# A nanobody against the streptococcal DNA-entry nuclease

The site on this *Streptococcus* DNA-entry nuclease sets greasy side chains among acidic ones. A helix bearing Tyr165, Phe166, Met169 and Ile173 lies beside a strand bearing Leu210 and Ile212, with Glu44, Glu172, Glu208 and Glu209 nearby. A binder must cover the nonpolar surface while accommodating the carboxylates around it.

Target sequence: MRKEEIFRLLGVSDETELESLLDYKSVEYADVITEENYFIINRETSKYGIPSIERSGFDIKKHKLLELSMDLNKQPYICEAYLTGESLDTLGSKKRKKLKDPVNWECVASDIFAKKYFHRGHIIGHSLANELVRNIYNKNKKILFVQTAWSNINLQRLNYYSQSYFENMLEEIIKNGKNILYKSKLIYKTKIDKIPIGIQIQAISIDEELSINVFIPNVSPGISIDYTEGKITRLE

Starting nanobody: QVQLVETGGGLVQPGGSLRLSCTASGFTIKLFALTWYRQAPGKQRELVAVIEPGNNSTNYTDSVRGRFTISRDNTKNMVYLQMNSLKPEDTAVYYCNVEYLRSWGQGTQVTVSS

Computed backbone of the complex, before any changes:
């Protein structure tokens, strides 16, 4: 998708309006080069962004969940974590618990057509933080959100810069010995929106060699989302 | 420790060719967009070429399109820039970079002069 189509689907007029909703940093885009011109938000200035994560008072050798919050409407909002190699989901010997439904899942689950476009998205991926989040299934309202498959996973020829792409890249960096201050924020265009318009992921390595500040839009080819009412419309 | 080492620069006459190599260490390049930048004296560093992860889509700045080719070898952890039909305006220090990493190598000098 092109930048202009993504803005139209999000209901934002331009880059300036989108940036006004985000933490501290400008967002730029690059077109992913395909015949269809798929869009991802990816900024060079993210190399200059420093996450707003407070660093004082923790042991830099130990991973830690620093923040896991909800907004005023009891919707998932912010996750902050310090991630190390001990945080990672190191290969599939561990039994995963069945996921509970995100807040407002009924908006997409009641329509068989709409449901196929959506995943139970995570504010922080299991691959990055399994050892931090394994005991918070009773806090499901803080981790899981209504997310499109296009936004969540890297699909062939559709979207290489999905949330899973950035999570896999961070996992690789952690495996190579970097420790990461991670912040994700679900972006609601208005205070009454039932579905976030996207997720902002910020990360900085302690040595500052890696810095990410990206916005991943919660859109999909083939549908339009009314983020306020949670209504899904098929596009012809 | 992340390191990027560029090689293959040199002095070449107009119309000549060079192949630049970049060896990455301390991480694997497979999941990253990889770029070549260049910086001429007194100018800002500019993007030359990019290769995307996954499908290996490429893009180029207009001044090098059709003359330069970026490629990658994930098994050797290397990035390449094949430069053909070189012009004096291609004279610069060439840097490879990995998306989201702030580390830069020393670069490799390319000089196109008769």

Numbering is sequential along each chain, not by an antibody scheme. All structures and binding effects here are computed, not measured. Each variant is made from, and compared with, the reference, meaning the best design so far.

## CDR3 and its neighbors

The first variant is Leu31→Gln/Gly54→Lys/Tyr100→Asn. The binder's Leu31 meets the target's Tyr165 and Asn168, and Gly54 grazes its Tyr160. Tyr100 rests on the target's Phe166, Met169 and Ile212 and pairs backbones with its Ser211. The variant ranks far worse. No reliable pose emerges; lost nonpolar packing is a plausible cause, but no single substitution can be blamed.

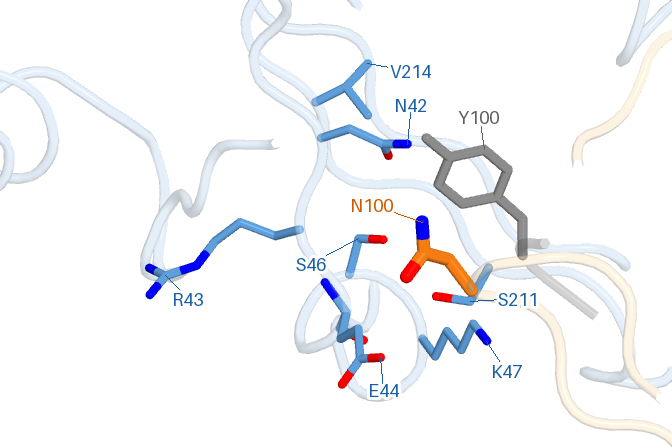
Tyr100→Asn, overlaid on the earlier design's pose, with the old side chain gray, the new one orange and target residues, including Asn42, Glu44 and Ser211, blue. Throughout, dashed lines are the polar contacts of just the one model drawn; the text goes by what most predictions agree on, which may be fewer bonds.

Glu99→Tyr replaces a residue with no steady target contact. It ranks better and becomes the reference. The new ring lies against the target's Ile33, though removing a negative charge near an acidic site may matter as much.

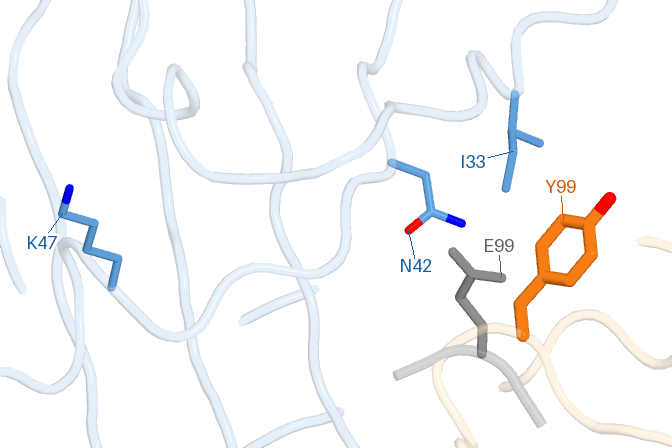
Glu99→Tyr with the target's Ile33, Asn42 and Lys47.

Tyr100→Glu exchanges the ring that now touches the target's Asn42, Phe166, Met169 and Ile212. Binding is predicted to be far weaker, and the pose becomes uncertain. A carboxylate probably pays heavily for leaving water to sit among nonpolar groups.

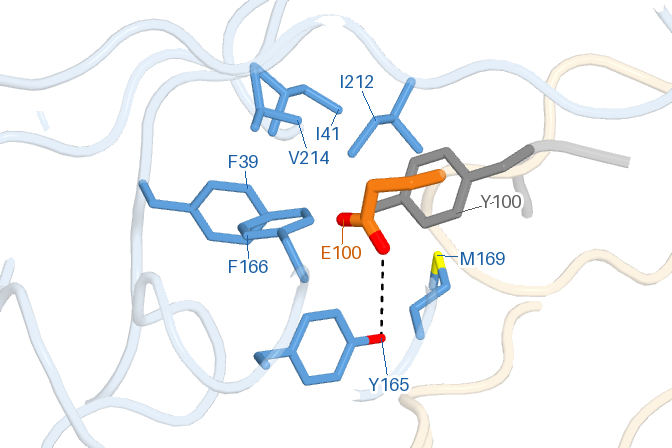
Tyr100→Glu with the target's Phe166, Met169 and Ile212.

In Thr28→His/Tyr99→Phe/Leu101→Lys, the outgoing Thr28 brushes the target's Glu172 and Asn176, Tyr99 packs against its Ile33, and Leu101 skims its Glu209. The combination is computed to be unfavorable. The pose shifts: Phe99 moves onto the target's Tyr165, Phe166, Met169 and Ile212, Lys101 meets its Leu210, and His28 only grazes its Glu172. The binder's Tyr100 leaves the target's Phe166, and its Glu52 loses a hydrogen bond to Tyr161. The rearrangement may be costly, but individual effects cannot be separated.

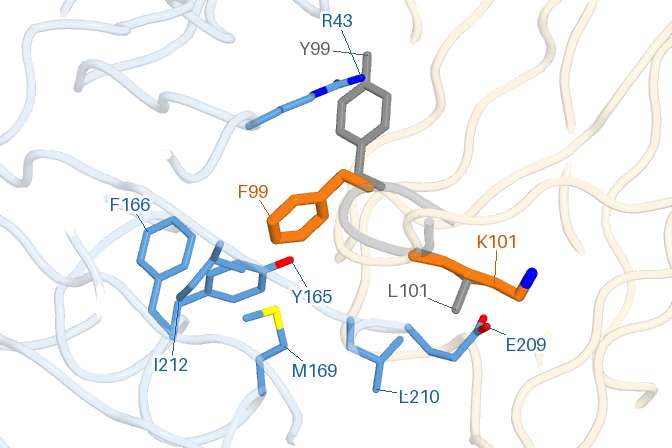
Tyr99→Phe/Leu101→Lys with the target's Phe166, Met169, Leu210 and Ile212.

Tyr100→Ala removes the ring from the target's Phe166, Met169 and Ile212. The ranking is essentially unchanged, and the reference stays. Ala100 keeps the backbone bond to the target's Ser211, while a shift in pose brings the binder's Tyr99 onto the target's Ile41, Phe166 and Met169. The neighboring ring apparently fills the vacancy, so this tolerance may depend on having it.

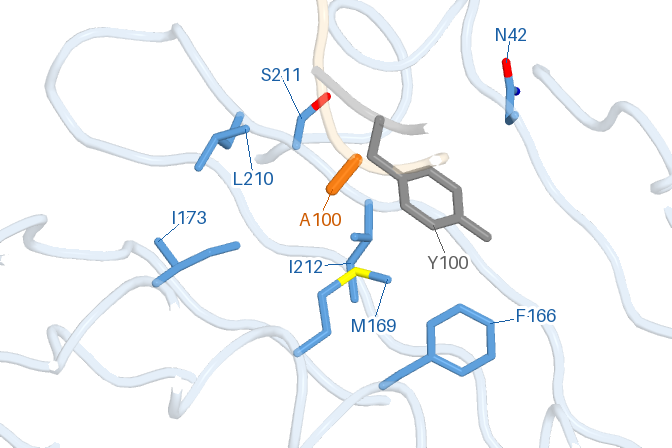
Tyr100→Ala with the target's Phe166, Met169, Ser211 and Ile212.

## The helix face and the strand edge

Leu31→Tyr alters a CDR1 residue that packs against the target's Asn168 and Glu172 and hydrogen-bonds through its backbone to Tyr165. This variant ranks far worse. Of those partners, Tyr31 retains only Glu172. The binder's Ala33 takes over the bond to the target's Tyr165, and its Phe32 leaves Ile173 for Glu172, suggesting that the larger ring unseats the loop.

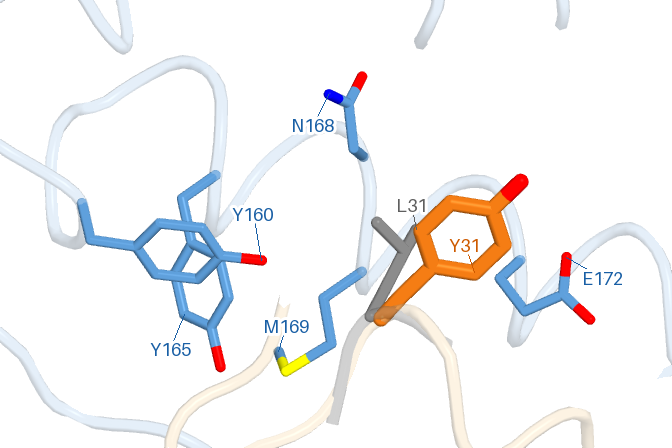
Leu31→Tyr with the target's Tyr165, Asn168 and Glu172.

Leu101→His changes a CDR3 residue in only glancing contact with the target's Glu209. The result is computed to be strongly unfavorable, with no dependable pose. So faint a contact does not explain the loss; leucine may help shape the loop.

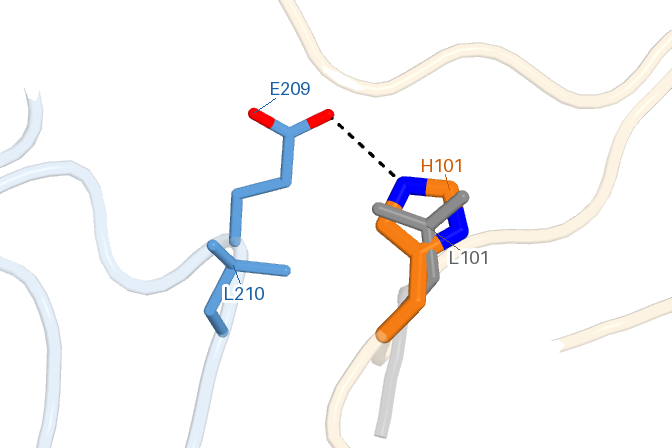
Leu101→His with the target's Glu209 and Leu210.

Phe32→Leu acts on the CDR1 ring that spans the target's Met169 and Ile173. The variant is predicted to bind much more weakly. Leu32 reaches only Met169, the pose shifts, and the binder's Tyr100 slides from the target's Phe166 and Ile212 to Ile173. The full ring seems to hold both loops in register on the helix.

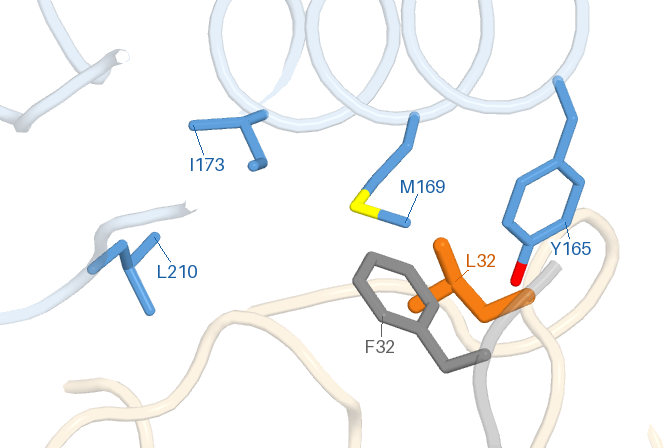
Phe32→Leu with the target's Met169, Ile173 and Leu210.

## CDR2 and the target's Tyr161

The binder's Glu52 both packs against and hydrogen-bonds to the target's Tyr161. With Glu52→Tyr, the design ranks worse. The ring touches the target's Val32, Thr34, Tyr160 and Tyr161, but the hydrogen bond is gone and the binder's Tyr100 loses the target's Phe166. Broader contact apparently fails to repay these losses.

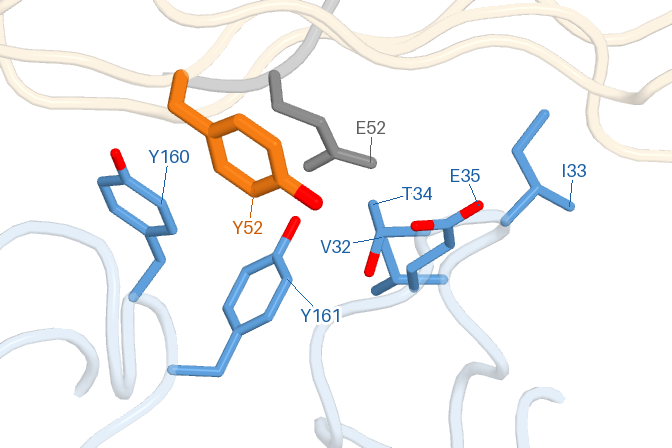
Glu52→Tyr with the target's Val32, Thr34, Tyr160 and Tyr161.

Glu52→Asp shortens the same partner of the target's Tyr161 by one methylene. Predicted binding weakens. The hydrogen bond survives without the packing, and the pose shifts, pulling the binder's Phe32 off the target's Ile173 and its Tyr100 off Phe166 and Ile212. The shorter arm may keep its bond only by displacing the rest of the interface.

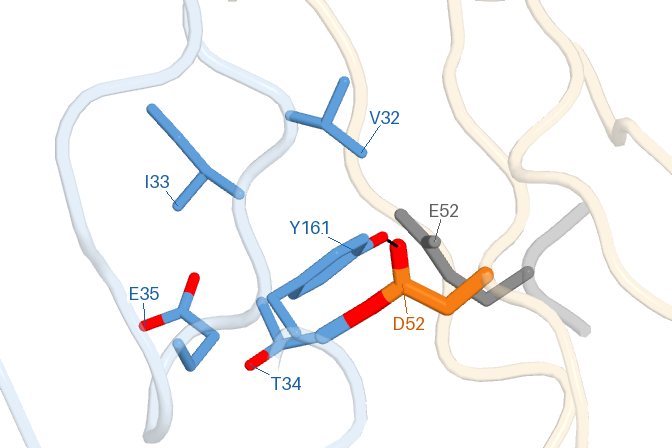
Glu52→Asp with the target's Val32, Ile33 and Tyr161.

## CDR3 along the strand

Tyr100→His puts a smaller, more polar ring in place of the one on the target's Asn42, Phe166, Met169 and Ile212. It ranks worse. His100 keeps Met169, Ile212 and the Ser211 backbone bond but loses Asn42 and Phe166. Imidazole probably covers this patch poorly, and here the binder's Tyr99 does not step in as it does beside alanine.

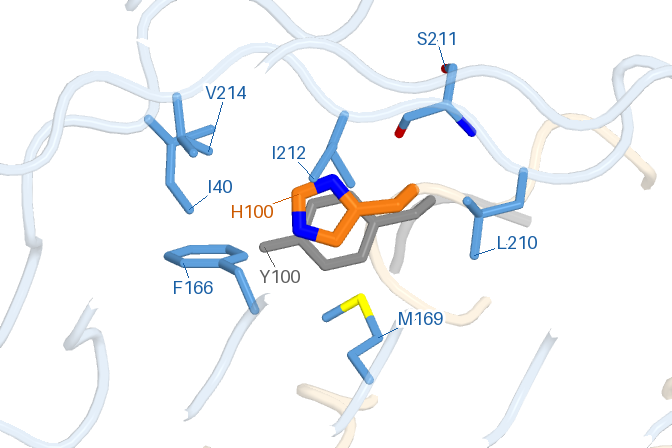
Tyr100→His with the target's Phe166, Met169, Ser211 and Ile212.

Arg102→Thr replaces a residue that pairs backbones with the target's Glu209 and lies against Glu209 and Ser211. The change is computed to be highly unfavorable. Yet Thr102 keeps those contacts, adds Leu210 and hydrogen-bonds to the backbone of Glu208 and Glu209. Losing a positive charge beside these glutamates may outweigh the additions, and the binder's Phe32 also slips off the target's Ile173.

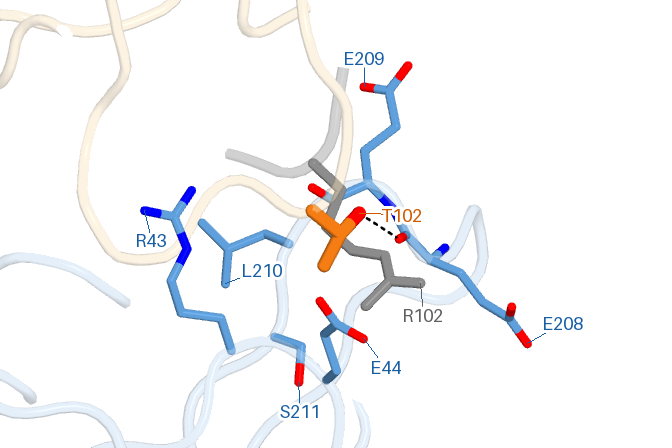
Arg102→Thr with the target's Glu44, Glu208, Glu209 and Ser211.

Tyr99→Lys gives up the ring resting on the target's Ile33. This variant is predicted to bind more tightly and becomes the reference. Lys99 has no steady partner, although the binder's Ser103 regains a hydrogen bond to the target's Glu209 that the starting design has. The progression from glutamate to tyrosine to lysine suggests that charge counts for more here than packing.

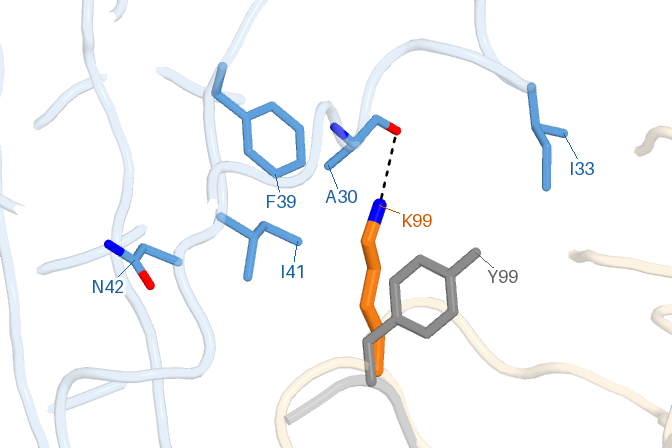
Tyr99→Lys with the target's Ile33, Phe39 and Asn42.

## The nonpolar patch and CDR2

Tyr100→Phe removes the hydroxyl from the ring on the target's Phe166, Met169 and Ile212. It ranks about level with the reference and is not adopted. Phe100 preserves all these contacts and the Ser211 backbone bond, and also touches Asn42, so the hydroxyl appears dispensable.

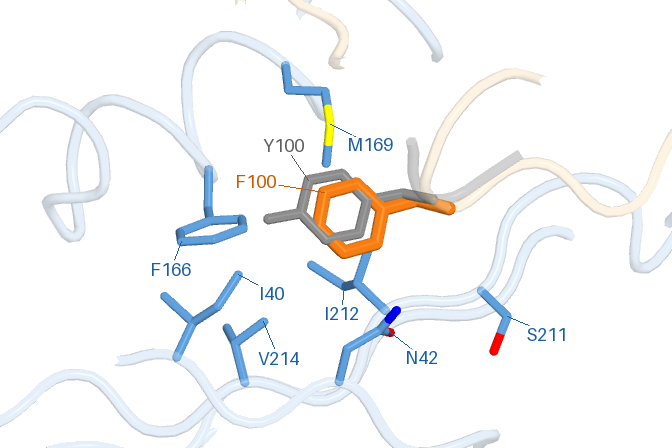
Tyr100→Phe with the target's Asn42, Phe166, Met169 and Ile212.

Glu52→Tyr, now in the Lys99 background, replaces the glutamate hydrogen-bonded to the target's Tyr161. Again it ranks worse. Tyr52 settles against the target's Ile33, and the binder's Asn55 bonds to the target's Glu36, but neither seems to compensate for leaving Tyr161.

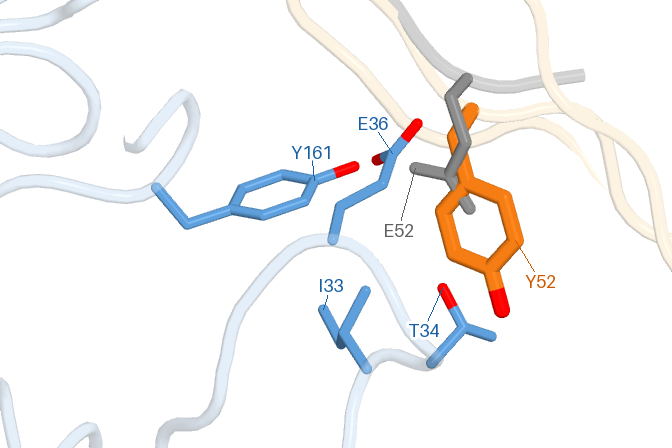
Glu52→Tyr with the target's Ile33, Glu36 and Tyr161.

Glu52→Gln/Ser57→His/Tyr100→Phe changes the hydrogen-bond partner of the target's Tyr161, a serine with no steady contact, and the ring on the target's Phe166, Met169 and Ile212. The combination is computed to be favorable and is kept. Gln52 both bonds to and packs against Tyr161, His57 finds no lasting partner, and Phe100 retains the ring's contacts. Since Phe100 alone makes little difference, the gain plausibly comes from CDR2. Glutamine offers glutamate's reach without its charge, but its effect is not isolated from that of His57.

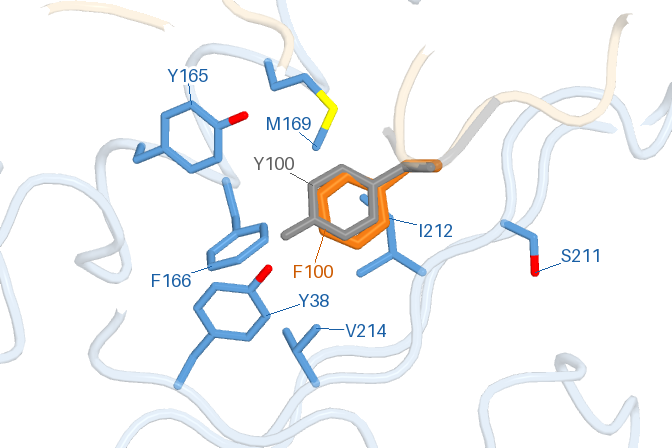
Tyr100→Phe with the target's Phe166, Met169, Ser211 and Ile212.

## The assembled interface

The best design carries Glu52→Gln/Ser57→His/Glu99→Lys/Tyr100→Phe. It ranks far better than the starting nanobody, and its interface is predicted with confidence.

Final nanobody: QVQLVETGGGLVQPGGSLRLSCTASGFTIKLFALTWYRQAPGKQRELVAVIQPGNNHTNYTDSVRGRFTISRDNTKNMVYLQMNSLKPEDTAVYYCNVKFLRSWGQGTQVTVSS

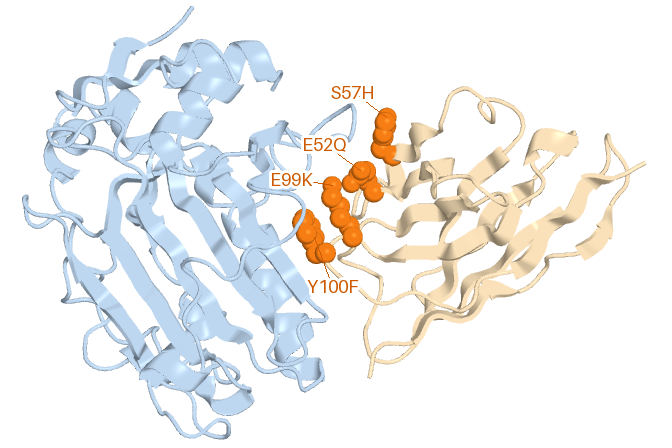
The final complex, with the target pale blue, the binder pale orange and the side chains that differ from the start as orange spheres.

The predictions favor two nonpolar rings on the binder: Phe32 across the target's Met169 and Ile173, and phenylalanine or tyrosine at position 100 on its Phe166, Met169 and Ile212. CDR3 should pair backbones with the target's Glu209 and Ser211, with leucine at 101 and arginine at 102, which in the final model forms a salt bridge to the target's Glu44. Leucine suits binder position 31 against the helix, and lysine is preferred at 99 even without a fixed partner. Position 52 calls for a side chain of glutamine's or glutamate's length that can hydrogen-bond to the target's Tyr161.

The same predictions argue against glutamate at binder positions 99 and 100, histidine at 100 or 101, tyrosine at 31 or 52, and shorter side chains at 32, 52 or 102. Extra contacts appear to be worth little when they cost a well-placed charge or hydrogen bond, or move the two rings off the nonpolar patch.